# Designing a minibinder against a Pseudomonas 3-oxoacyl-reductase

The target is a 3-oxoacyl-reductase from the Pseudomonas syringae group, or possibly one domain of it. Its binding site is an exposed strand flanked by helices and loops.

Target sequence: MGGVFPTPESPIYCASKFGLRGAMLSIGLDLAEKGIKVGSILPTATDTQMLRKEAIEGGNALQFIAPPQSPDDVARQVLLMLDKPCLERTPKPSESLASSLAMLFPNLLPRTTRLLQKRGEKGMKKYIESLGERGLAHRVEGIWRLK

Starting binder, 77 residues: SSDFDDFVEELVKILKKRLDDDGKKVKVKVVDVDEGDTPFYVIIISDDDDDDDDDDDDDDDDRPLLVIMFPVFDPPN

The predicted pose of the binder on its target:
């Protein structure tokens, strides 16, 4: 779920994503009145060395509820925005909608976070397996390691 | 850091190639905004005018087609 969903143990990072989203929407409104097309892409986790290390080390599973985005995935969103300009896009609108609905009912977050944790753990396992298939990680005595 | 720089560099290559394949030549500028605690990238896509002198009556080579704001992924390290 892009940068619009709170995760435990990352309060400053969570706050920065929400603040940046608000700023980008505000800038987009201002510049739209001047005829300048401005938009933002709220990524899910991006496929970087840092994310790969976090997955291997058993980090925050909530980042893996959606498949991490490749540069090609982000490029596709940019091209769609060029064709139909808008203030904001997300890689998976259905998951972005689910995140937004969860934020409407913040008192349910402890329950929804537990459910999403299980989905994130499944997603992290799939991501790690994909790293193995790509030759970026290998299993040594049952433990995944980056190459 | 270079981790996100590599991601953004590949993104720019893909954008240029796909837009060129669609018959659109573009300039892609990347601005790394690291002026505080919340780094992000600004990606500016504009028309790529092949004329190096700009024979137009206006600043078309500076007019953006789209400005993208892209937050830097979680810096746990």
């Amino acid at each position: 779920m892009g940068g619009v969903f709170p995760t435990p143990e990352s309060p400053i990072y969570c706050a920065s994503k929400f603040g940046l989203r608000g700023a980008m929407l505000s800038i987009g409104l201002d510049l739209a009145e001047k005829g300048i097309k401005v938009g933002s892409i709220l990524p899910t986790a991006t496929d970087t060395q840092m994310l790969r290390k976090e997955a291997i080390e058993g980090g925050n599973a909530l980042q893996f509820i959606a498949p991490p985005q490749s540069p090609d995935d982000v490029a596709r969103q940019v091209l769609l925005m060029l064709d139909k300009p808008c203030l904001e896009r997300t890689p998976k609108p259905s998951e972005s909608l689910a995140s937004s609905l969860a934020m409407l009912f913040p008192n349910l977050l402890p329950r929804t976070t537990r459910l999403l944790q299980k989905r994130g753990e499944k997603g992290m396992k799939k991501y790690i397996e994909s790293l193995g298939e790509r030759g970026l990680a290998h299993r040594v005595e049952g433990i995944w390691r980056l190459k | 850091s270079s981790d996100f720089d590599d991601f953004v560099e590949e993104l720019v290559k893909i954008l240029k190639k796909r837009l060129d394949d669609d018959g659109k030549k573009v300039k892609v500028k990347v601005v790394d905004v690291d002026e505080g605690d919340t780094p992000f990238y600004v990606i500016i896509i504009s028309d790529d005018d092949d004329d190096d002198d700009d024979d137009d009556d206006d600043d078309d080579d500076d007019r953006p087609l789209l400005v993208i704001m892209f937050p830097v992924f979680d810096p746990p390290n």

The binder's first helix lies along the target's P71 to L82, its third strand pairs with the target's K37 to I41, and its C-terminal loop reaches the target's Y13. All structures and binding effects here are computed, not measured. Each variant carries binder mutations made on the template, meaning the best design so far, and the template changes only where stated.

## The helix face and its neighbouring strand

We begin with L11I, L15Y and M69W. The binder's L11 and L15 rest on the target helix around A75, while M69 covers the target's M24 and I27 and pairs with its strand. Together these mutations are predicted to weaken binding greatly. No reliable pose emerges, so there are no new contacts to read; the aromatic rings may simply be too bulky.

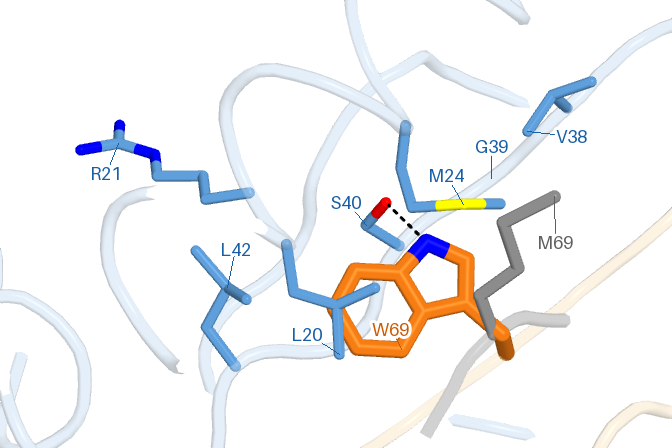
M69W near the target's L20, M24 and G39, with the old side chain gray, the new one orange and target residues blue. These views use one predicted model apiece and draw its polar contacts as dashes; a bond that most other predictions lack is treated as absent in the text.

Next come L19M and P71Q. The binder's L19 lies against the target's L79 and L82, and its P71 against the target's L20 and P43. This form is expected to grip less tightly. Q71 adds the target's K17, but M19 only grazes L82, and the binder's E10 and L11 leave the target's P71. Looser helix packing is a plausible cause.

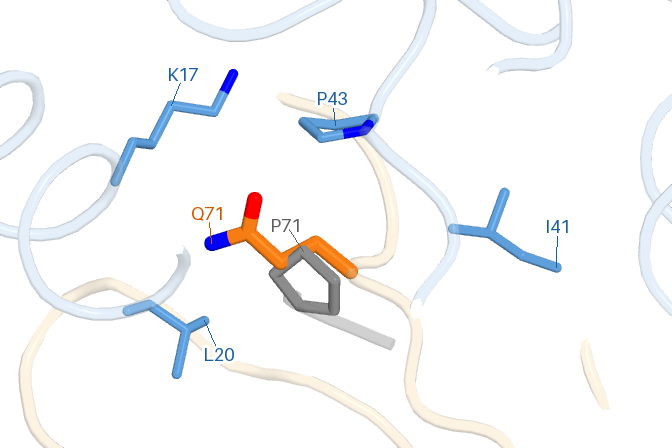
P71Q among the target's K17, L20, I41 and P43.

F73M and D74P change the loop, where F73 touches the target's L51 and D74 hydrogen-bonds through its backbone to the target's Y13. In this variant, the predicted hold is essentially unchanged. P74 makes little contact, but M73 takes over the bond to Y13, which may compensate.

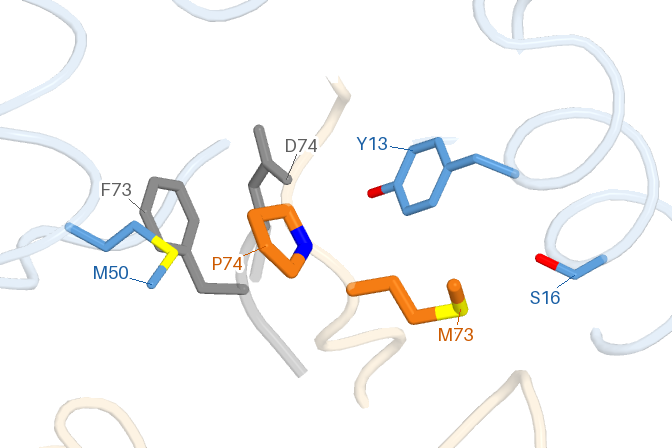
F73M and D74P near the target's Y13, S16 and M50, with the old binder overlaid on the new pose.

L15A, L19E and L66D replace leucines that together cover the target's A75, V78, L79, M81, L82 and K37. If tested, this variant should come out far behind the template. It has no dependable modelled pose. Removing hydrophobic surface and placing carboxylates against a greasy patch are both likely to be costly.

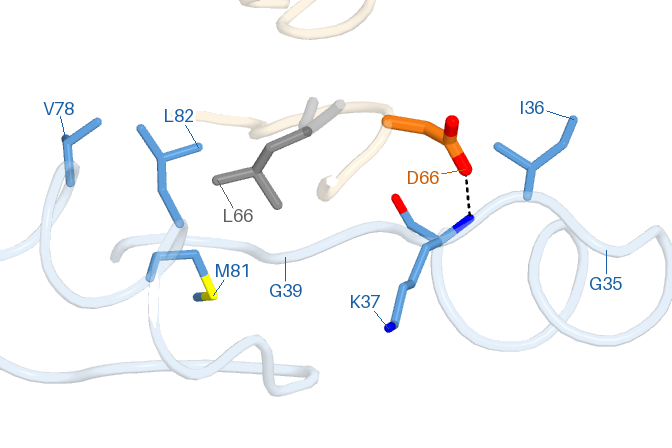
L66D beside the target's K37, V78, M81 and L82.

Consider I14L, L65M and F70V. I14 sits on the target's P71, D72 and A75, L65 brushes its K37 and L82, and F70 meets its P43 and V74. The combination weakens predicted binding. L14 keeps only a glancing contact with A75, M65 remains marginal, and V70 moves to the target's I41. Lost packing at 14 or 70 could explain this.

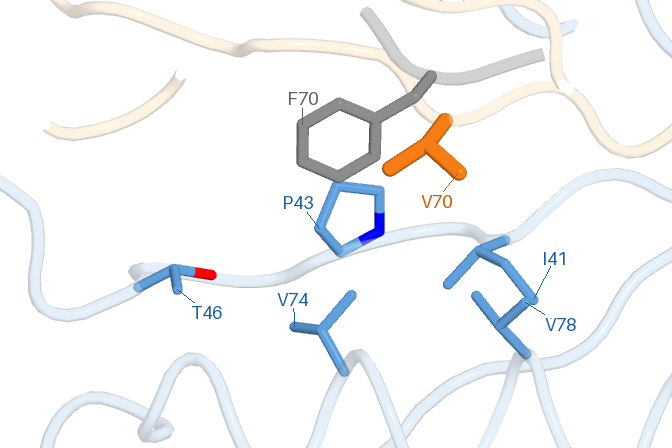
F70V with the target's I41, P43 and V74.

## The C-terminal loop and the helix rim

In F4Y with F73T, the outgoing F4 skims the target's T46 and F73 contacts its L51. This form is modelled to grip about as tightly as the template. Y4 settles on the target's T48, while T73 makes only faint contacts. On this template, the ring at 73 seems dispensable.

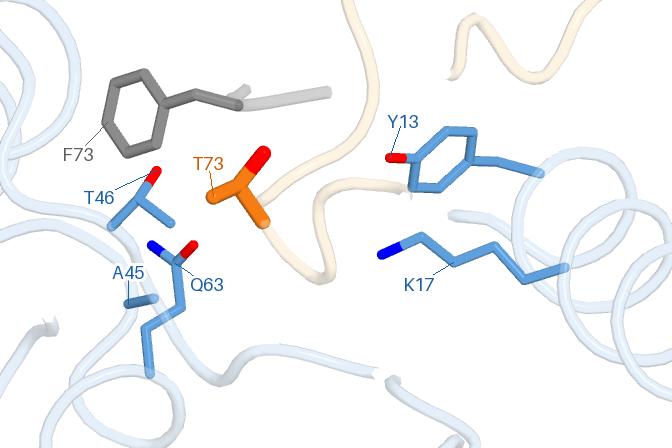
F73T near the target's Y13, A45, T46 and Q63, with the old binder overlaid on the new pose.

F40Y and F73E alter the rings touching the target's L20 and L51, respectively. The computed hold stays about the same. Y40 still meets L20, E73 hardly engages the target, and the backbone of the binder's V72 gains a hydrogen bond to the target's K17. Position 73 is probably exposed enough here to accept a charge.

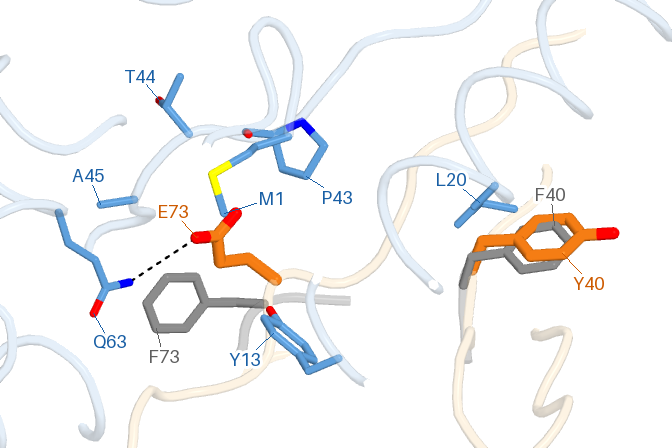
F73E and F40Y with the target's Y13, L20, P43 and Q63.

Now take E10R and D74S. E10 rests on the target's P71, and D74 both packs against and bonds to its Y13. This pair should come out behind the template. S74 keeps the backbone bond but loses the packing, and R10 only brushes P71. Either loss, or the added positive charge, might be responsible.

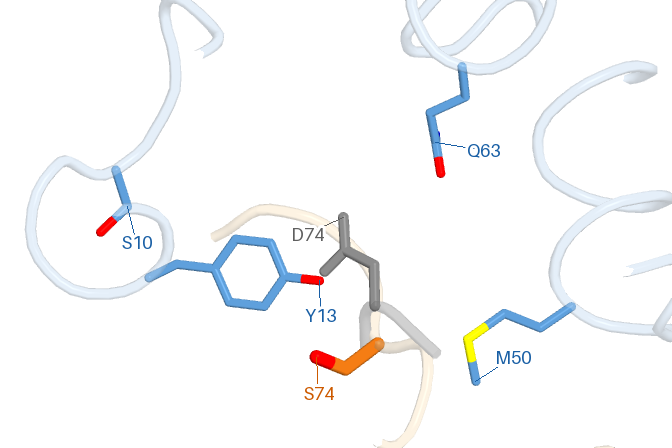
D74S with the target's S10, Y13 and M50.

D3M, I45M and F73Y come together. D3 hydrogen-bonds to the backbone of the target's Q49 and M50, I45 grazes its V78 and L82, and F73 touches its L51. The set is predicted to weaken binding sharply. M45 reaches V78 and Y73 bonds to the target's N60, but M3 only packs, and the binder's helix sheds several contacts. Losing the aspartate's hydrogen bonds is a likely contributor.

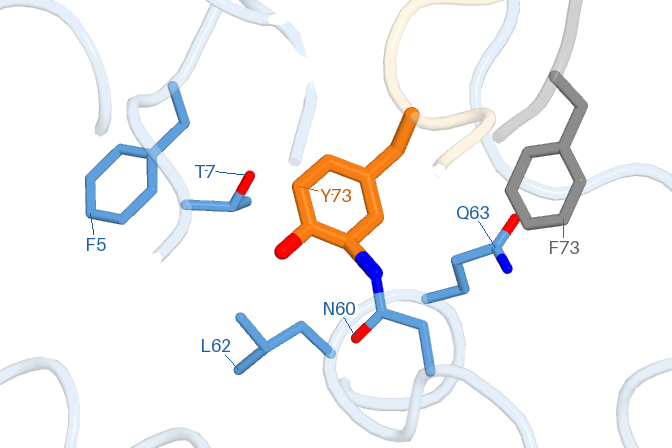
F73Y near the target's N60, L62 and Q63, with the old binder overlaid on the new pose.

## The strand's end and the middle of the helix

The next variant is F70L, P71G and P76H. The binder's F70 contacts the target's P43 and V74, its P71 the target's L20 and P43, and its P76 the target's M50. This form is predicted to grip more tightly and becomes the template. L70 spans the target's I41 and P43, G71 makes only light contacts, and H76 stays on M50. Glycine supplies a backbone NH that proline lacks, which may help the strands pair, though no mutation is tested alone.

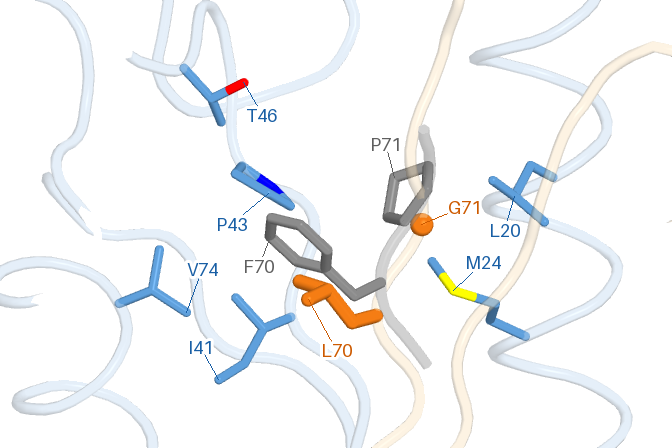
F70L and P71G beside the target's L20, M24, I41 and P43.

L15V and D74P follow. L15 covers the target's A75, V78 and L79, while D74 now only skims its Y13 and M50. The modelled hold is stronger, and both mutations are carried forward. V15 keeps A75 and V78, and the backbone of P74 bonds to Y13. A smaller residue may seat the helix better, or proline may steady this version of the loop; D74P brought no gain earlier alongside F73M.

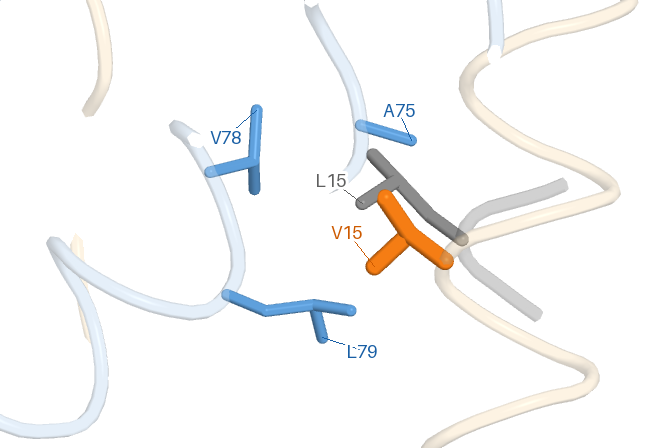
L15V facing the target's A75, V78 and L79.

## The helix's first turns and the loop

F4H, F7M and V67R touch two regions. F4 lies on the target's T48 and M50, F7 nestles among its T46, T48 and Q69 to V74, and V67 pairs with its K37 and G39. This variant should fall far behind the template. The pose shifts: H4 has no stable contact, M7 keeps only the target's T46 and P71, and R67 loses the bond to G39. Helix anchoring and strand pairing both appear to suffer.

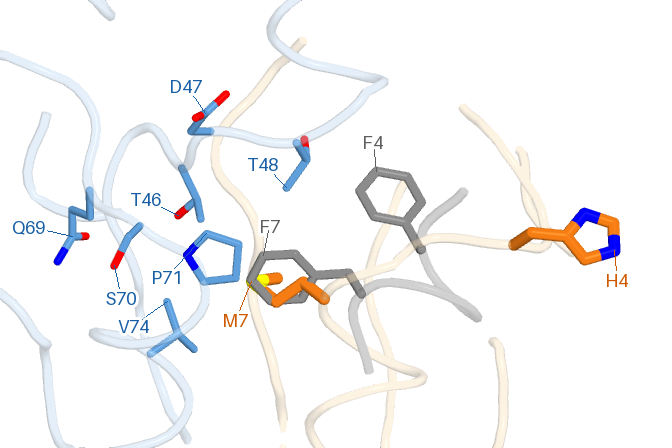
F7M and F4H near the target's T46, T48, P71 and V74.

Next are D3R, E10R and R63K. D3 bonds to the target's T48, Q49 and M50, E10 touches its P71, and R63 bonds to the backbone of its K34 and G35. These mutations weaken predicted binding. Neither R3 nor K63 finds a lasting partner, and R10 sits near the target's R52 and R134. Lost hydrogen bonds and charge repulsion probably add up.

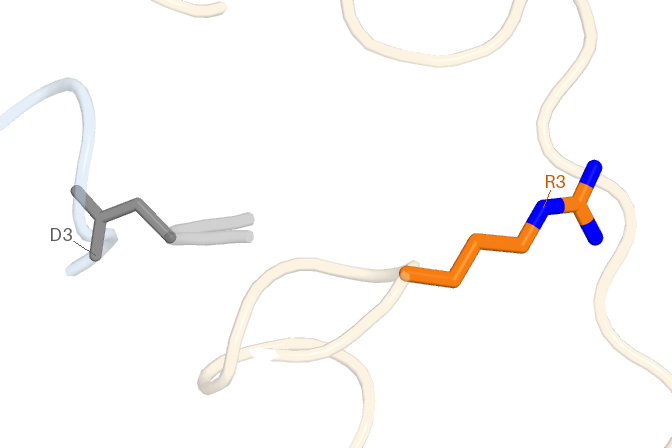
D3R, with the old binder overlaid on the new pose and no target residue near enough to draw.

Consider L66K, V72F and F73M. L66 packs against the target's K37, V38, M81 and L82, V72 grazes its T46, and F73 now lies on its K17, L20 and L42. This form is expected to grip far less tightly. The binder shifts, with K66 keeping only L82, F72 meeting the target's P43 and M73 bonding to its Y13. Charge at 66 is again suspect, and F73 may matter more in its new seat.

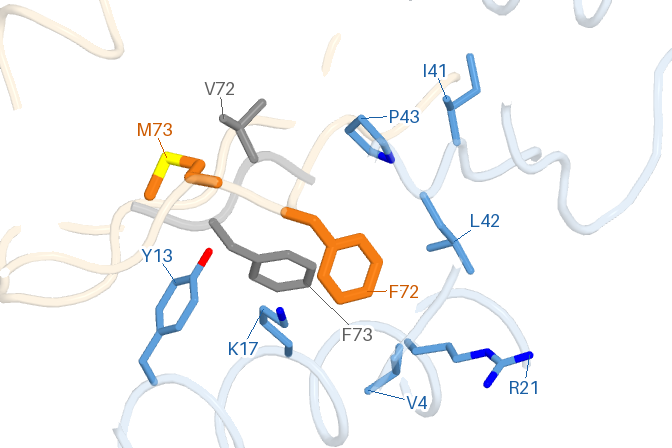
F73M and V72F with the target's Y13, K17, L42 and P43.

M69V is paired with F73Y. M69 covers the target's M24, I27 and S40 and bonds to the backbone of its G39 and I41; F73 occupies the seat just described. The predicted hold is weaker. V69 touches the target's L20 and M24 without the strand bonds, and Y73 moves to its M50. The salt bridge from the binder's R18 to the target's D72 also disappears, so several losses may contribute.

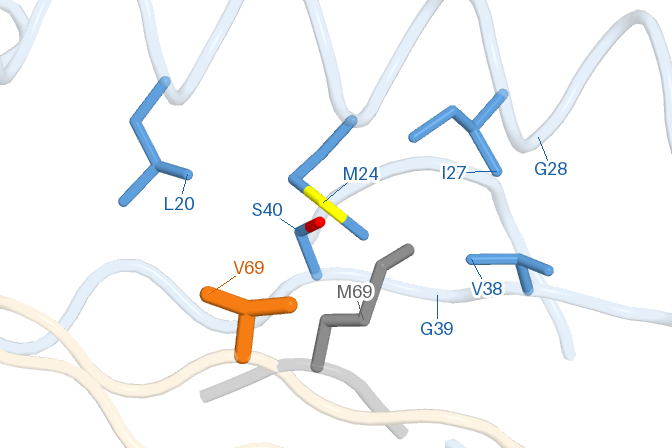
M69V with the target's L20, M24, I27 and G39.

E10L and F73I replace the glutamate on the target's P71 and the ring on its K17, L20 and L42. If tested, this variant should finish well behind the template. L10 still touches P71, while I73 lies on the target's Y13, S16 and K17. Losing the ring's reach or the acidic charge may hurt, but the contacts do not account for so large a drop.

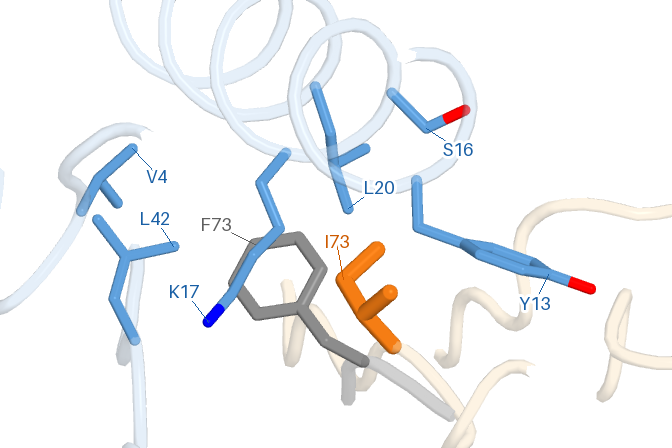
F73I with the target's Y13, S16, K17 and L20.

## Along the paired strand

F4V and I68V shrink residues that contact the target's T48 and M50, and its I41 and M81, respectively. They are predicted to strengthen binding, and this variant becomes the template. V4 has no steady contact, whereas V68 keeps its partners and adds the target's V78. Valine, a good strand former, may fit this space more closely, although the two effects cannot be separated.

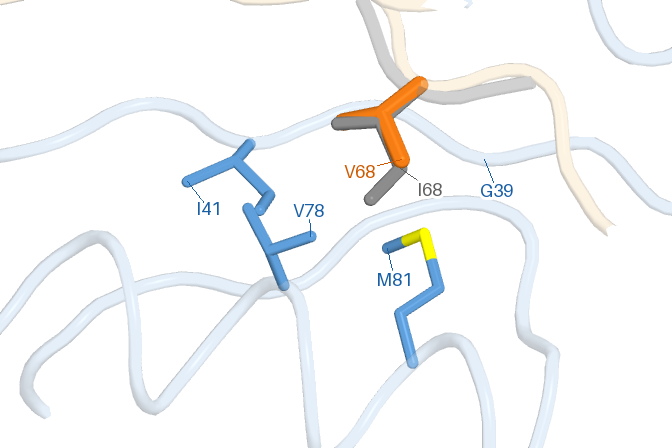
I68V among the target's I41, V78 and M81.

Now take R18N, V67F and P74I. R18 forms a salt bridge with the target's D72 and touches its L79, V67 pairs with its strand, and P74 bonds to its Y13. This form is modelled to grip less tightly. F67 and I74 preserve the backbone bonds, and F67 adds the target's I36, but N18 keeps only L79. The missing salt bridge is the most visible candidate.

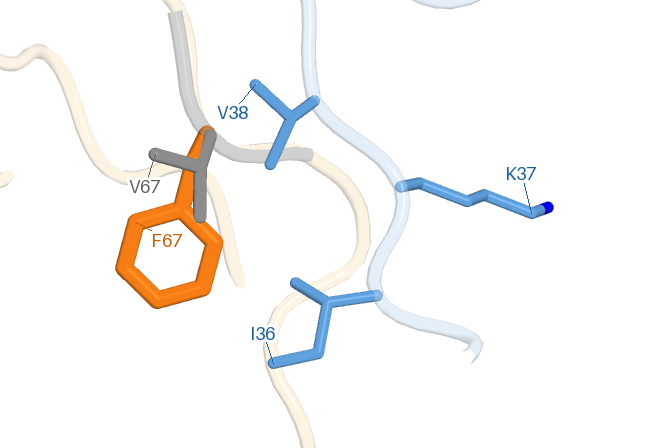
V67F beside the target's I36, K37 and V38.

In D3N with G71W, the outgoing D3 bonds to the target's T48, Q49 and M50, and G71 now pairs with the backbone of its I41. The computed hold is weaker. N3 only skims T48 and Q49, while W71 packs on the target's L20, R21, M24 and L42 but loses the strand bond. The added surface apparently cannot repay the lost hydrogen bonds.

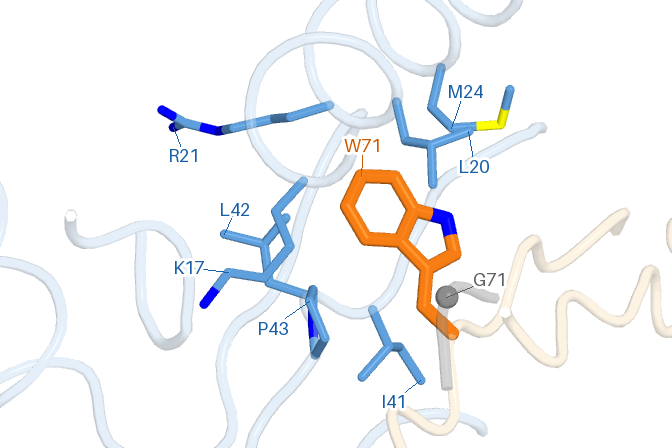
G71W among the target's L20, R21, M24 and L42.

## The interface as a whole

The best design carries F4V, L15V, I68V, F70L, P71G, D74P and P76H. It is predicted to bind far better than the start, with a confidently modelled interface.

Final binder: SSDVDDFVEELVKIVKKRLDDDGKKVKVKVVDVDEGDTPFYVIIISDDDDDDDDDDDDDDDDRPLLVVMLGVFPPHN

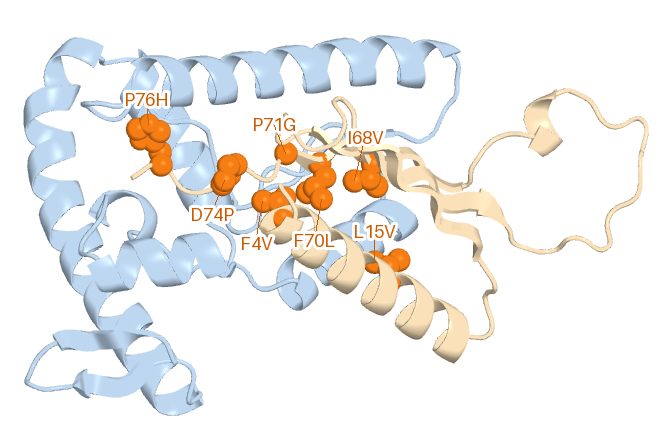
The final complex, with the target pale blue, the binder pale orange and side chains that differ from the start as orange spheres.

Because mutations came in groups, the lessons for single positions are inferences. On the binder's helix, the predictions favor aspartate at 3, hydrogen-bonding to the target's T48 to M50, and phenylalanine at 7. Aliphatic residues at 11, 14, 15 and 19 cover the target's P71 to L82, with valine suiting 15. Glutamate at 10 and arginine at 18, the partner of the target's D72, are worth keeping.

On the binder's strand, the predictions favor backbone pairing through V67, M69 and G71, supported by nonpolar L66, V68 and L70. In the loop, they favor P74 bonding to the target's Y13, and phenylalanine at 73 once it sits against the target's K17 and L20.

They disfavor replacing the binder's D3, putting arginine at 10, placing charges at 19, 66 or 67, and crowding 15, 69 or 71 with large rings. In these models, extra contact is a poor trade when it costs hydrogen bonds to the target's backbone.